Client: The target is a bacterial protein, capsular polysaccharide assembling protein CapF C-terminal domain-containing protein: MNIESLISRPAVHADERGKVYEIMHGISSASGGQIFITTAYPGRSKGHHFHRRKTEWFCVVSGRGEMKLREIETGDTATIPMTFDDPIIIKIAPGLAHALINTGTETLTAVVISSEIFNPDDADTYLETVD

The starting nanobody, numbered sequentially along its chain, is: QVQLVESGGGLVQAGGSLRLSCAASGSIDDINAMGWYRQAPGKQRELVAVIKKNGGTDYADSVEGRSTISSDNAKNTVYLQLSSLKPEDTAVYYCNAAEFPGYYDDIVDQYWGQGTQVTVSS

Co-folded model of the target and the binder:
Amino acid sequence: MNIESLISRPAVHADERGKVYEIMHGISSASGGQIFITTAYPGRSKGHHFHRRKTEWFCVVSGRGEMKLREIETGDTATIPMTFDDPIIIKIAPGLAHALINTGTETLTAVVISSEIFNPDDADTYLETVD
Amino acid sequence: QVQLVESGGGLVQAGGSLRLSCAASGSIDDINAMGWYRQAPGKQRELVAVIKKNGGTDYADSVEGRSTISSDNAKNTVYLQLSSLKPEDTAVYYCNAAEFPGYYDDIVDQYWGQGTQVTVSS
């Protein structure tokens, strides 16, 4: 697993009112995708699954947490800190099991971009606990 | 809740075939996918095959072309036919049922059987 290839670091533009940064630039798609917000209360996690078809991008926009990863084919693992104060975007390719864990004392909020619209009858989501 | 009962495991010679069965009972209306995972000694549990509510199937690369997953909806039973078995297929095979709550990023409820041993001798 090449951790650096998973991480994008957006340019952050700040002034006295706050910050702006892009999560995704140059969107072109013949088919739709999905953008959603997920949250986790302190000590809780989201995910513990992998996909075989879809790609996802995660960006923590409030709070602090860790992305825990396991590559299904190899068993390789990694843990990547994700915080609002040092924003990164993590690309979750097919076959990469992942869990976003709130390691802070406030609600963790993340933006998630998926390459596909969710279909519960074809969810492309397989349970895999990531420790 | 959901109960999963597996059967059909056992000892088979390399090149042979087995059919695993998994019968589901209980609160099954919300189950969106059923499938099989396996775990060899000292290895992580890995996906083998999944059958979805829409009838679609997915297979792990290690068993593609050598396995078929199917369902009998009248009996709430899912079958895994394994053929051309290799010693590397030796593992405990677990039936899995997954519930998706209708939106993308939520934790999926899942249920596991107790497992059935498949042993492939050379």

Consultant: Every structure and binding effect discussed here is computed rather than measured.

Client: The first candidate combines Asp58Asn in the binder's CDR2 with Asp105Met in CDR3. How does it fare?

Consultant: The pair is predicted to be harmful, so the starting design stays as the reference, our best so far. Both mutations remove a negative charge, but neither design has a reliable pose, so contacts cannot explain the result.

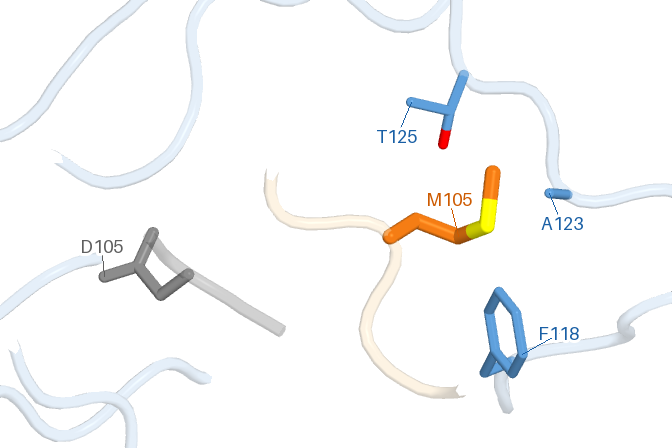
Asp105Met near target Phe118, Ala123 and Thr125, with the old binder overlaid on the new pose, the old side chain gray, the new one orange and target residues blue. The close-ups each come from a single predicted structure, whose polar contacts are dashed; a bond that most other predictions lack is treated as absent in the text.

Client: What about Gln110Ile in CDR3?

Consultant: It is probably inferior by the score, and is dropped. A branched hydrocarbon replaces a polar amide, and the binder's placement remains uncertain.

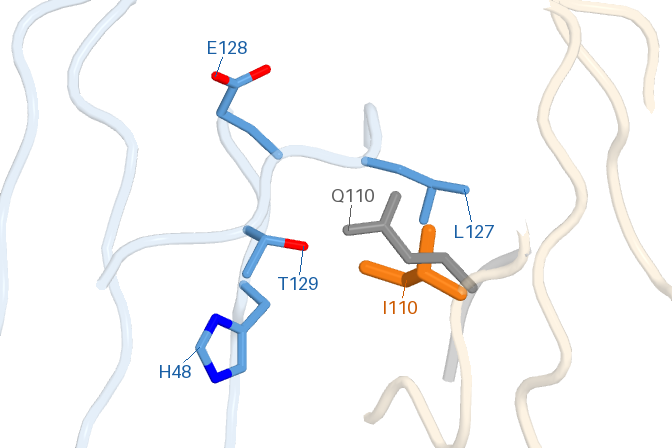
Gln110Ile near target His48, Leu127 and Glu128, with the old binder overlaid on the new pose.

Client: And Phe100Ser with Tyr104Met, both in CDR3?

Consultant: That is computed to be unfavorable, so the reference stands. The loop loses two aromatic rings, but there is no dependable pose to interpret, and neither mutation can be blamed alone.

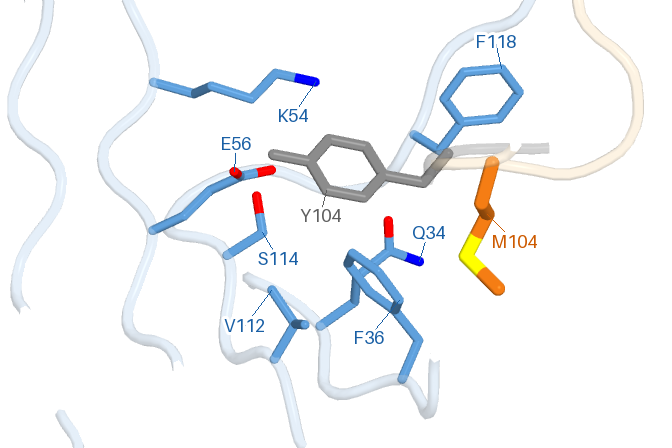
Tyr104Met with target residues including Gln34, Phe36 and Phe118.

Client: What happens with Lys53Arg in CDR2 and Pro101Asn in CDR3?

Consultant: The modelled interface improves, and this becomes the reference. A credible pose emerges, with binder Arg53 lying against target Asp121 in a salt bridge. Binder Asn101 only grazes target Phe118 and Pro120. Arginine pairs well with a carboxylate, and removing proline may free the loop, but their contributions cannot be separated.

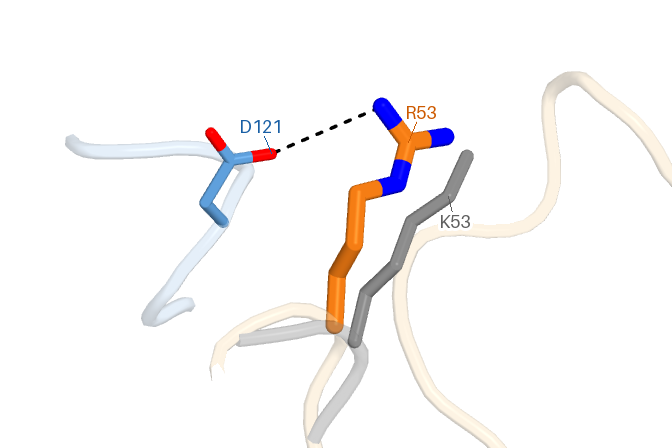
Lys53Arg beside target Asp121.

Client: Suppose that position then changes again, with Arg53Phe?

Consultant: It is predicted to be harmful, so Arg53 stays. Phenylalanine cannot form the salt bridge to target Asp121, and the pose becomes uncertain again. Since the starting lysine is also positive, arginine's shape may matter alongside its charge.

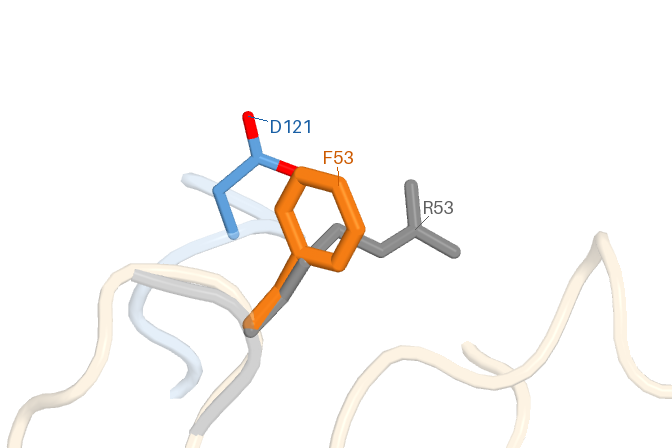
Arg53Phe beside target Asp121.

Client: How does Gln110Ala in CDR3 do?

Consultant: It is superior by the score and is carried forward. Both side chains rest against target Leu127. Elsewhere, the backbone of binder Asp105 gains a hydrogen bond to target Thr125, while binder Asn32 loses its packing against target Pro120. A small residue may let the loop settle, which would also fit isoleucine's probable setback.

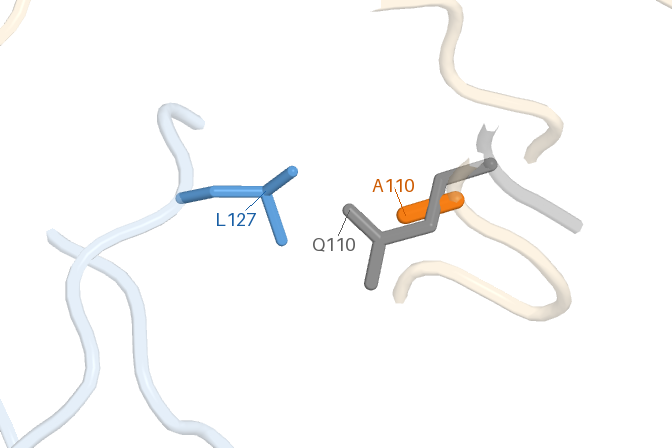
Gln110Ala beside target Leu127.

Client: What of Tyr104Thr together with Asp106Glu, also in CDR3?

Consultant: The pair is computed to be favorable, and both join the reference. Threonine keeps tyrosine's contact with target Phe36. Binder Asp106 only skims target Lys46, Gly47 and His49, whereas the longer glutamate reaches Lys46 to form a salt bridge. Extra reach may help, though so may the reduced bulk at 104.

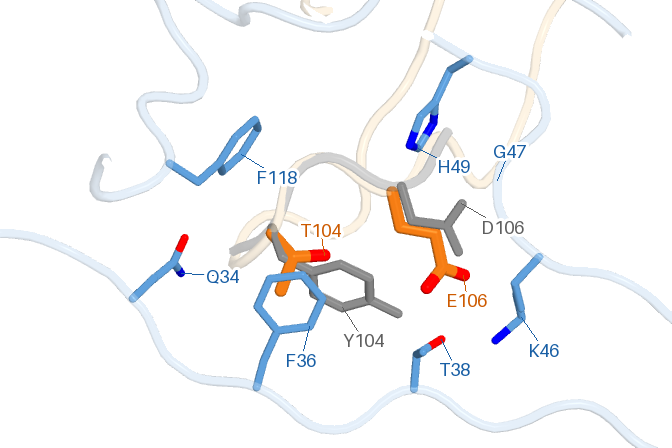
Tyr104Thr and Asp106Glu with target residues including Phe36, Thr38 and Lys46.

Client: And Asp58Asn on its own?

Consultant: It is predicted to be harmless but no gain, so Asp58 stays. The binder's aspartate forms a salt bridge with target Arg52 and a hydrogen bond with target Tyr126. Asparagine still lies against both and hydrogen-bonds to Arg52, suggesting that the charge is dispensable.

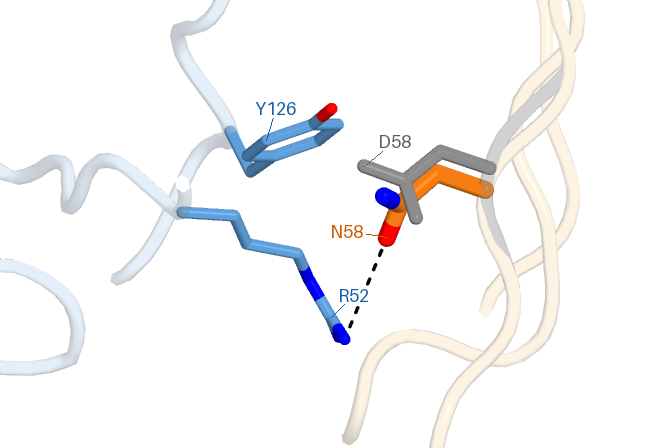
Asp58Asn with target Arg52 and Tyr126.

Client: What does Asp105Gly do in CDR3?

Consultant: The modelled interface improves, making this the reference. Aspartate has hydrogen bonds to target His51 and Thr125 and a salt bridge to target Lys54, but sits near the target's negative Glu56. Glycine merely brushes target Phe118 and Thr125. Binder Glu106 trades its Lys46 salt bridge for contact with target Phe36 and a hydrogen bond to target Thr38, while binder Ile107 leaves Thr125. Relief from repulsion, or greater backbone freedom, may outweigh the lost contacts.

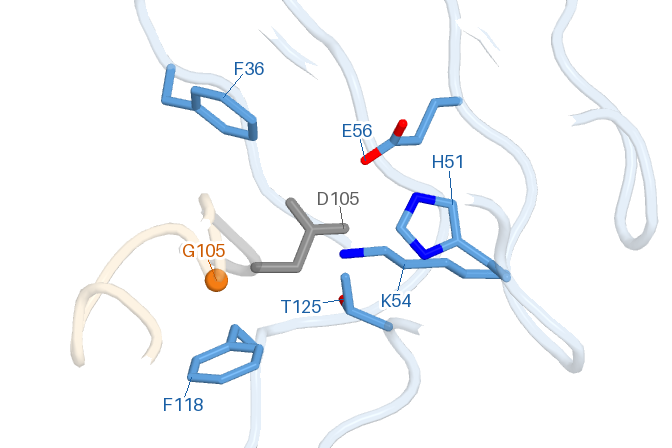
Asp105Gly with target residues including His51, Lys54 and Glu56.

Client: What if Gly105Ala adds a methyl group there?

Consultant: The modelled interface deteriorates sharply, and glycine is kept. Alanine sits more firmly against target Phe118 and Thr125. Binder Ile107 regains Thr125, and binder Glu106 abandons Phe36 and Thr38 for Lys46. The loop may need a close fit or backbone shape that only glycine allows.

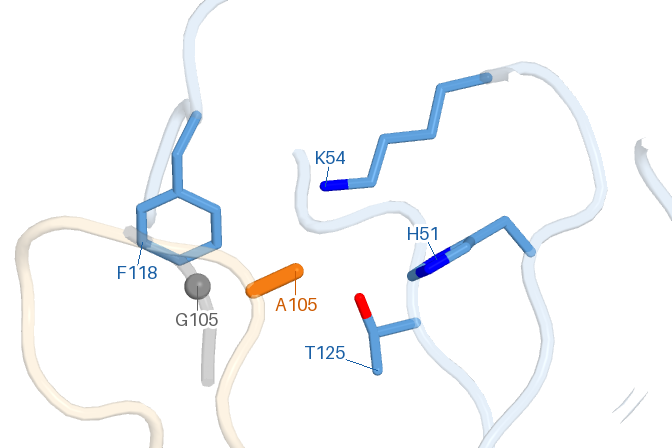
Gly105Ala with target His51, Lys54, Phe118 and Thr125.

Client: How about Gly56Ser in CDR2?

Consultant: It is about level by the score and is not adopted. Glycine has no lasting contact, while serine hydrogen-bonds to target Asp122, and binder Lys52 gains packing against target Ala123. The new hydrogen bond may do little more than replace one to water.

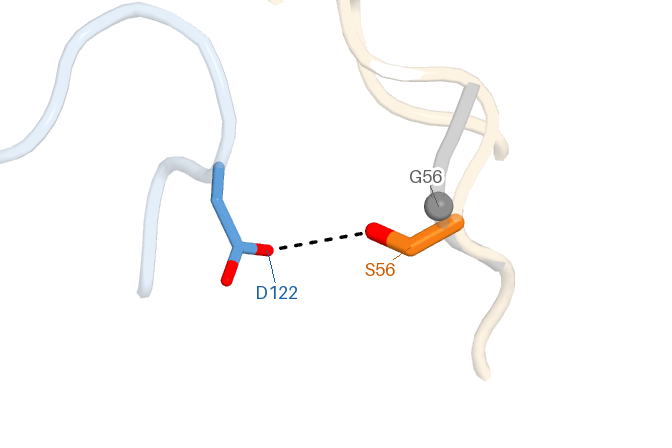
Gly56Ser beside target Asp122.

Client: And Ile31Phe in CDR1 with Glu106Asp in CDR3?

Consultant: Together they are computed to be neutral, leaving the reference unchanged. Neither residue at binder position 31 holds a contact with the target. Asp106 forms a salt bridge with target Lys46 in place of glutamate's contacts with Phe36 and Thr38, possibly an even exchange.

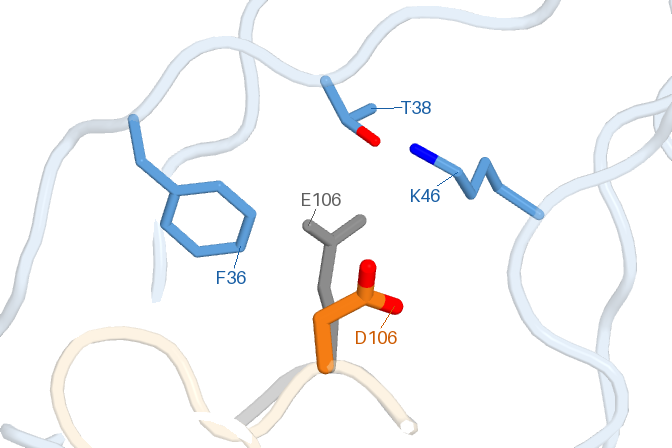
Glu106Asp with target Phe36, Thr38 and Lys46.

Client: What comes of Gly105Arg?

Consultant: It is predicted to be very harmful and is discarded. Glycine's light contact with target Phe118 and Thr125 gives way to an unreliable pose. As with alanine, the inference is that this loop arrangement accommodates a side chain poorly.

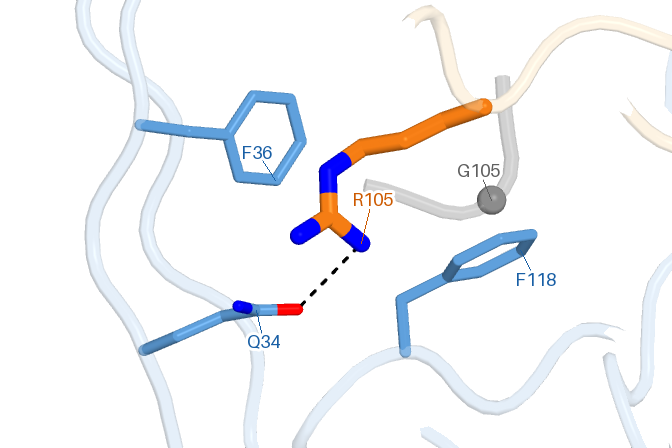
Gly105Arg with target Gln34, Phe36 and Phe118.

Client: How does Phe100Leu in CDR3 compare?

Consultant: The modelled interface holds steady, and Phe100 stays. Leucine keeps the contacts with target Phe118 and Thr125 but loses Ala123, which binder Lys52 now lies against. The binder also gains a Gly105 backbone hydrogen bond to Thr125 and renewed Ala110 contact with target Leu127. A nonaromatic hydrophobic group appears sufficient.

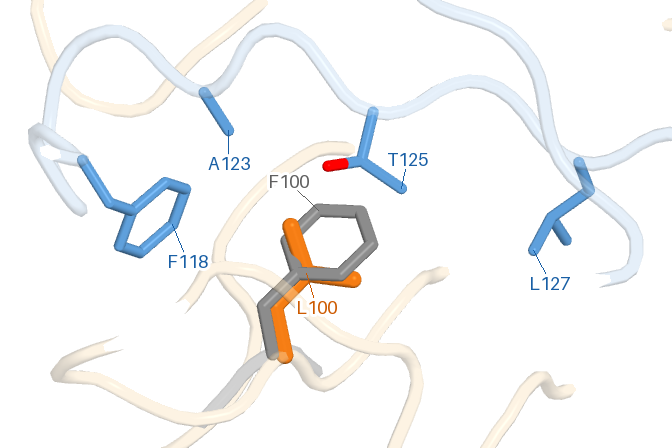
Phe100Leu with target Phe118, Ala123, Thr125 and Leu127.

Client: What about reversing a CDR2 charge with Lys52Glu?

Consultant: That is far inferior by the score, so lysine remains. Glutamate hydrogen-bonds to the backbone of target Asp122 and Ala123, but lysine's salt bridge to Asp122 is gone. Binder Arg53 also loses target Asp121, and binder Asn32 loses its hydrogen bond to target Pro120. Although the lysine sits near the target's own positive Arg53, the two aspartates probably dominate and repel an acid.

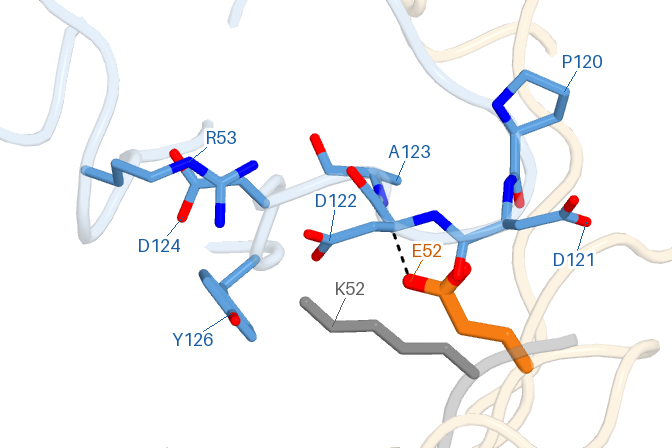
Lys52Glu with target residues including Arg53, Asp121, Asp122 and Ala123.

Client: And Tyr103Leu in CDR3?

Consultant: It is predicted to be harmless, without benefit, and is not kept. Either residue hydrogen-bonds to target Gln34 through its backbone, which may be why the side chain matters little.

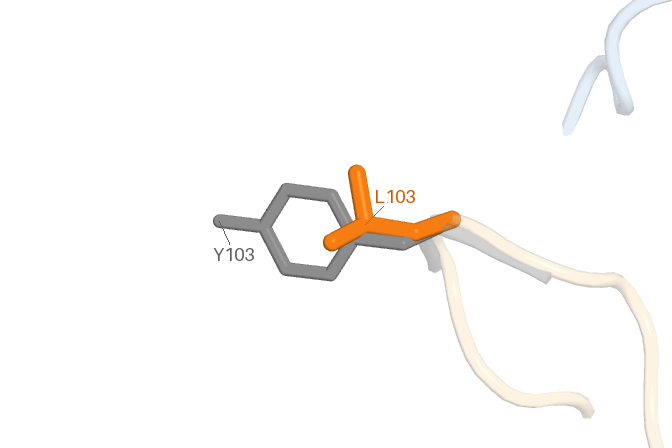
Tyr103Leu, with no target residue close enough to draw.

Client: What does Asn101Phe in CDR3 give?

Consultant: It is computed to be neutral, so Asn101 stays. Both residues only graze target Phe118. Binder Glu106 regains its salt bridge to target Lys46, without evident benefit.

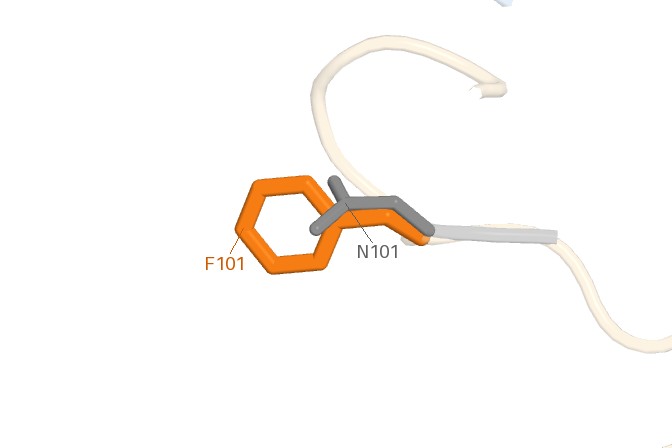
Asn101Phe, with no target residue close enough to draw.

Client: Which design is best overall?

Consultant: The one carrying Lys53Arg, Pro101Asn, Tyr104Thr, Asp105Gly, Asp106Glu and Gln110Ala: QVQLVESGGGLVQAGGSLRLSCAASGSIDDINAMGWYRQAPGKQRELVAVIKRNGGTDYADSVEGRSTISSDNAKNTVYLQLSSLKPEDTAVYYCNAAEFNGYTGEIVDAYWGQGTQVTVSS

It is far superior to the start by the score, and its interface is predicted with moderate confidence.

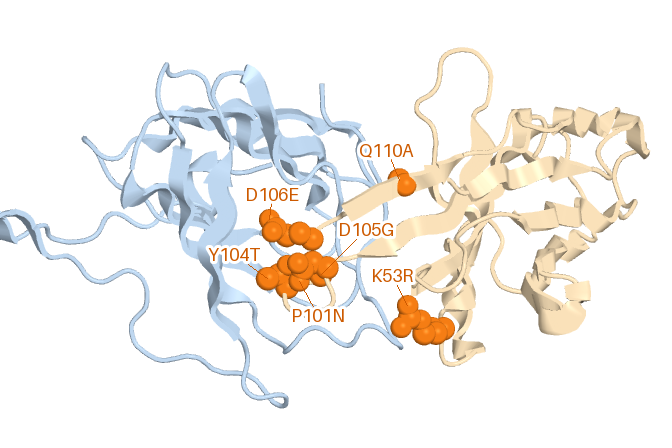
The final complex, with the target pale blue, the binder pale orange and side chains that differ from the start as orange spheres.

Client: So what does this target want from a binder?

Consultant: The predictions favor positive CDR2 side chains facing the target's acidic loop: binder Lys52 with Asp122, and binder Arg53 with Asp121. Binder position 58 accepts aspartate or asparagine against target Arg52 and Tyr126.

The favored model also covers the target's hydrophobic surface. Phenylalanine or leucine at binder position 100 meets Phe118, binder Leu47 and Val50 meet Tyr126, and binder Tyr37, Ile107 and Trp112 meet Leu127, although those five are never varied.

In CDR3, the predictions favor glycine at 105, alanine at 110, and Thr104 with an acid at 106, near target Phe36, Thr38 and Lys46. Binder positions 31, 56, 101 and 103 tolerate the mutations tried. The things to avoid are an acid at 52, phenylalanine at 53 and a side chain at 105, even one that adds contacts.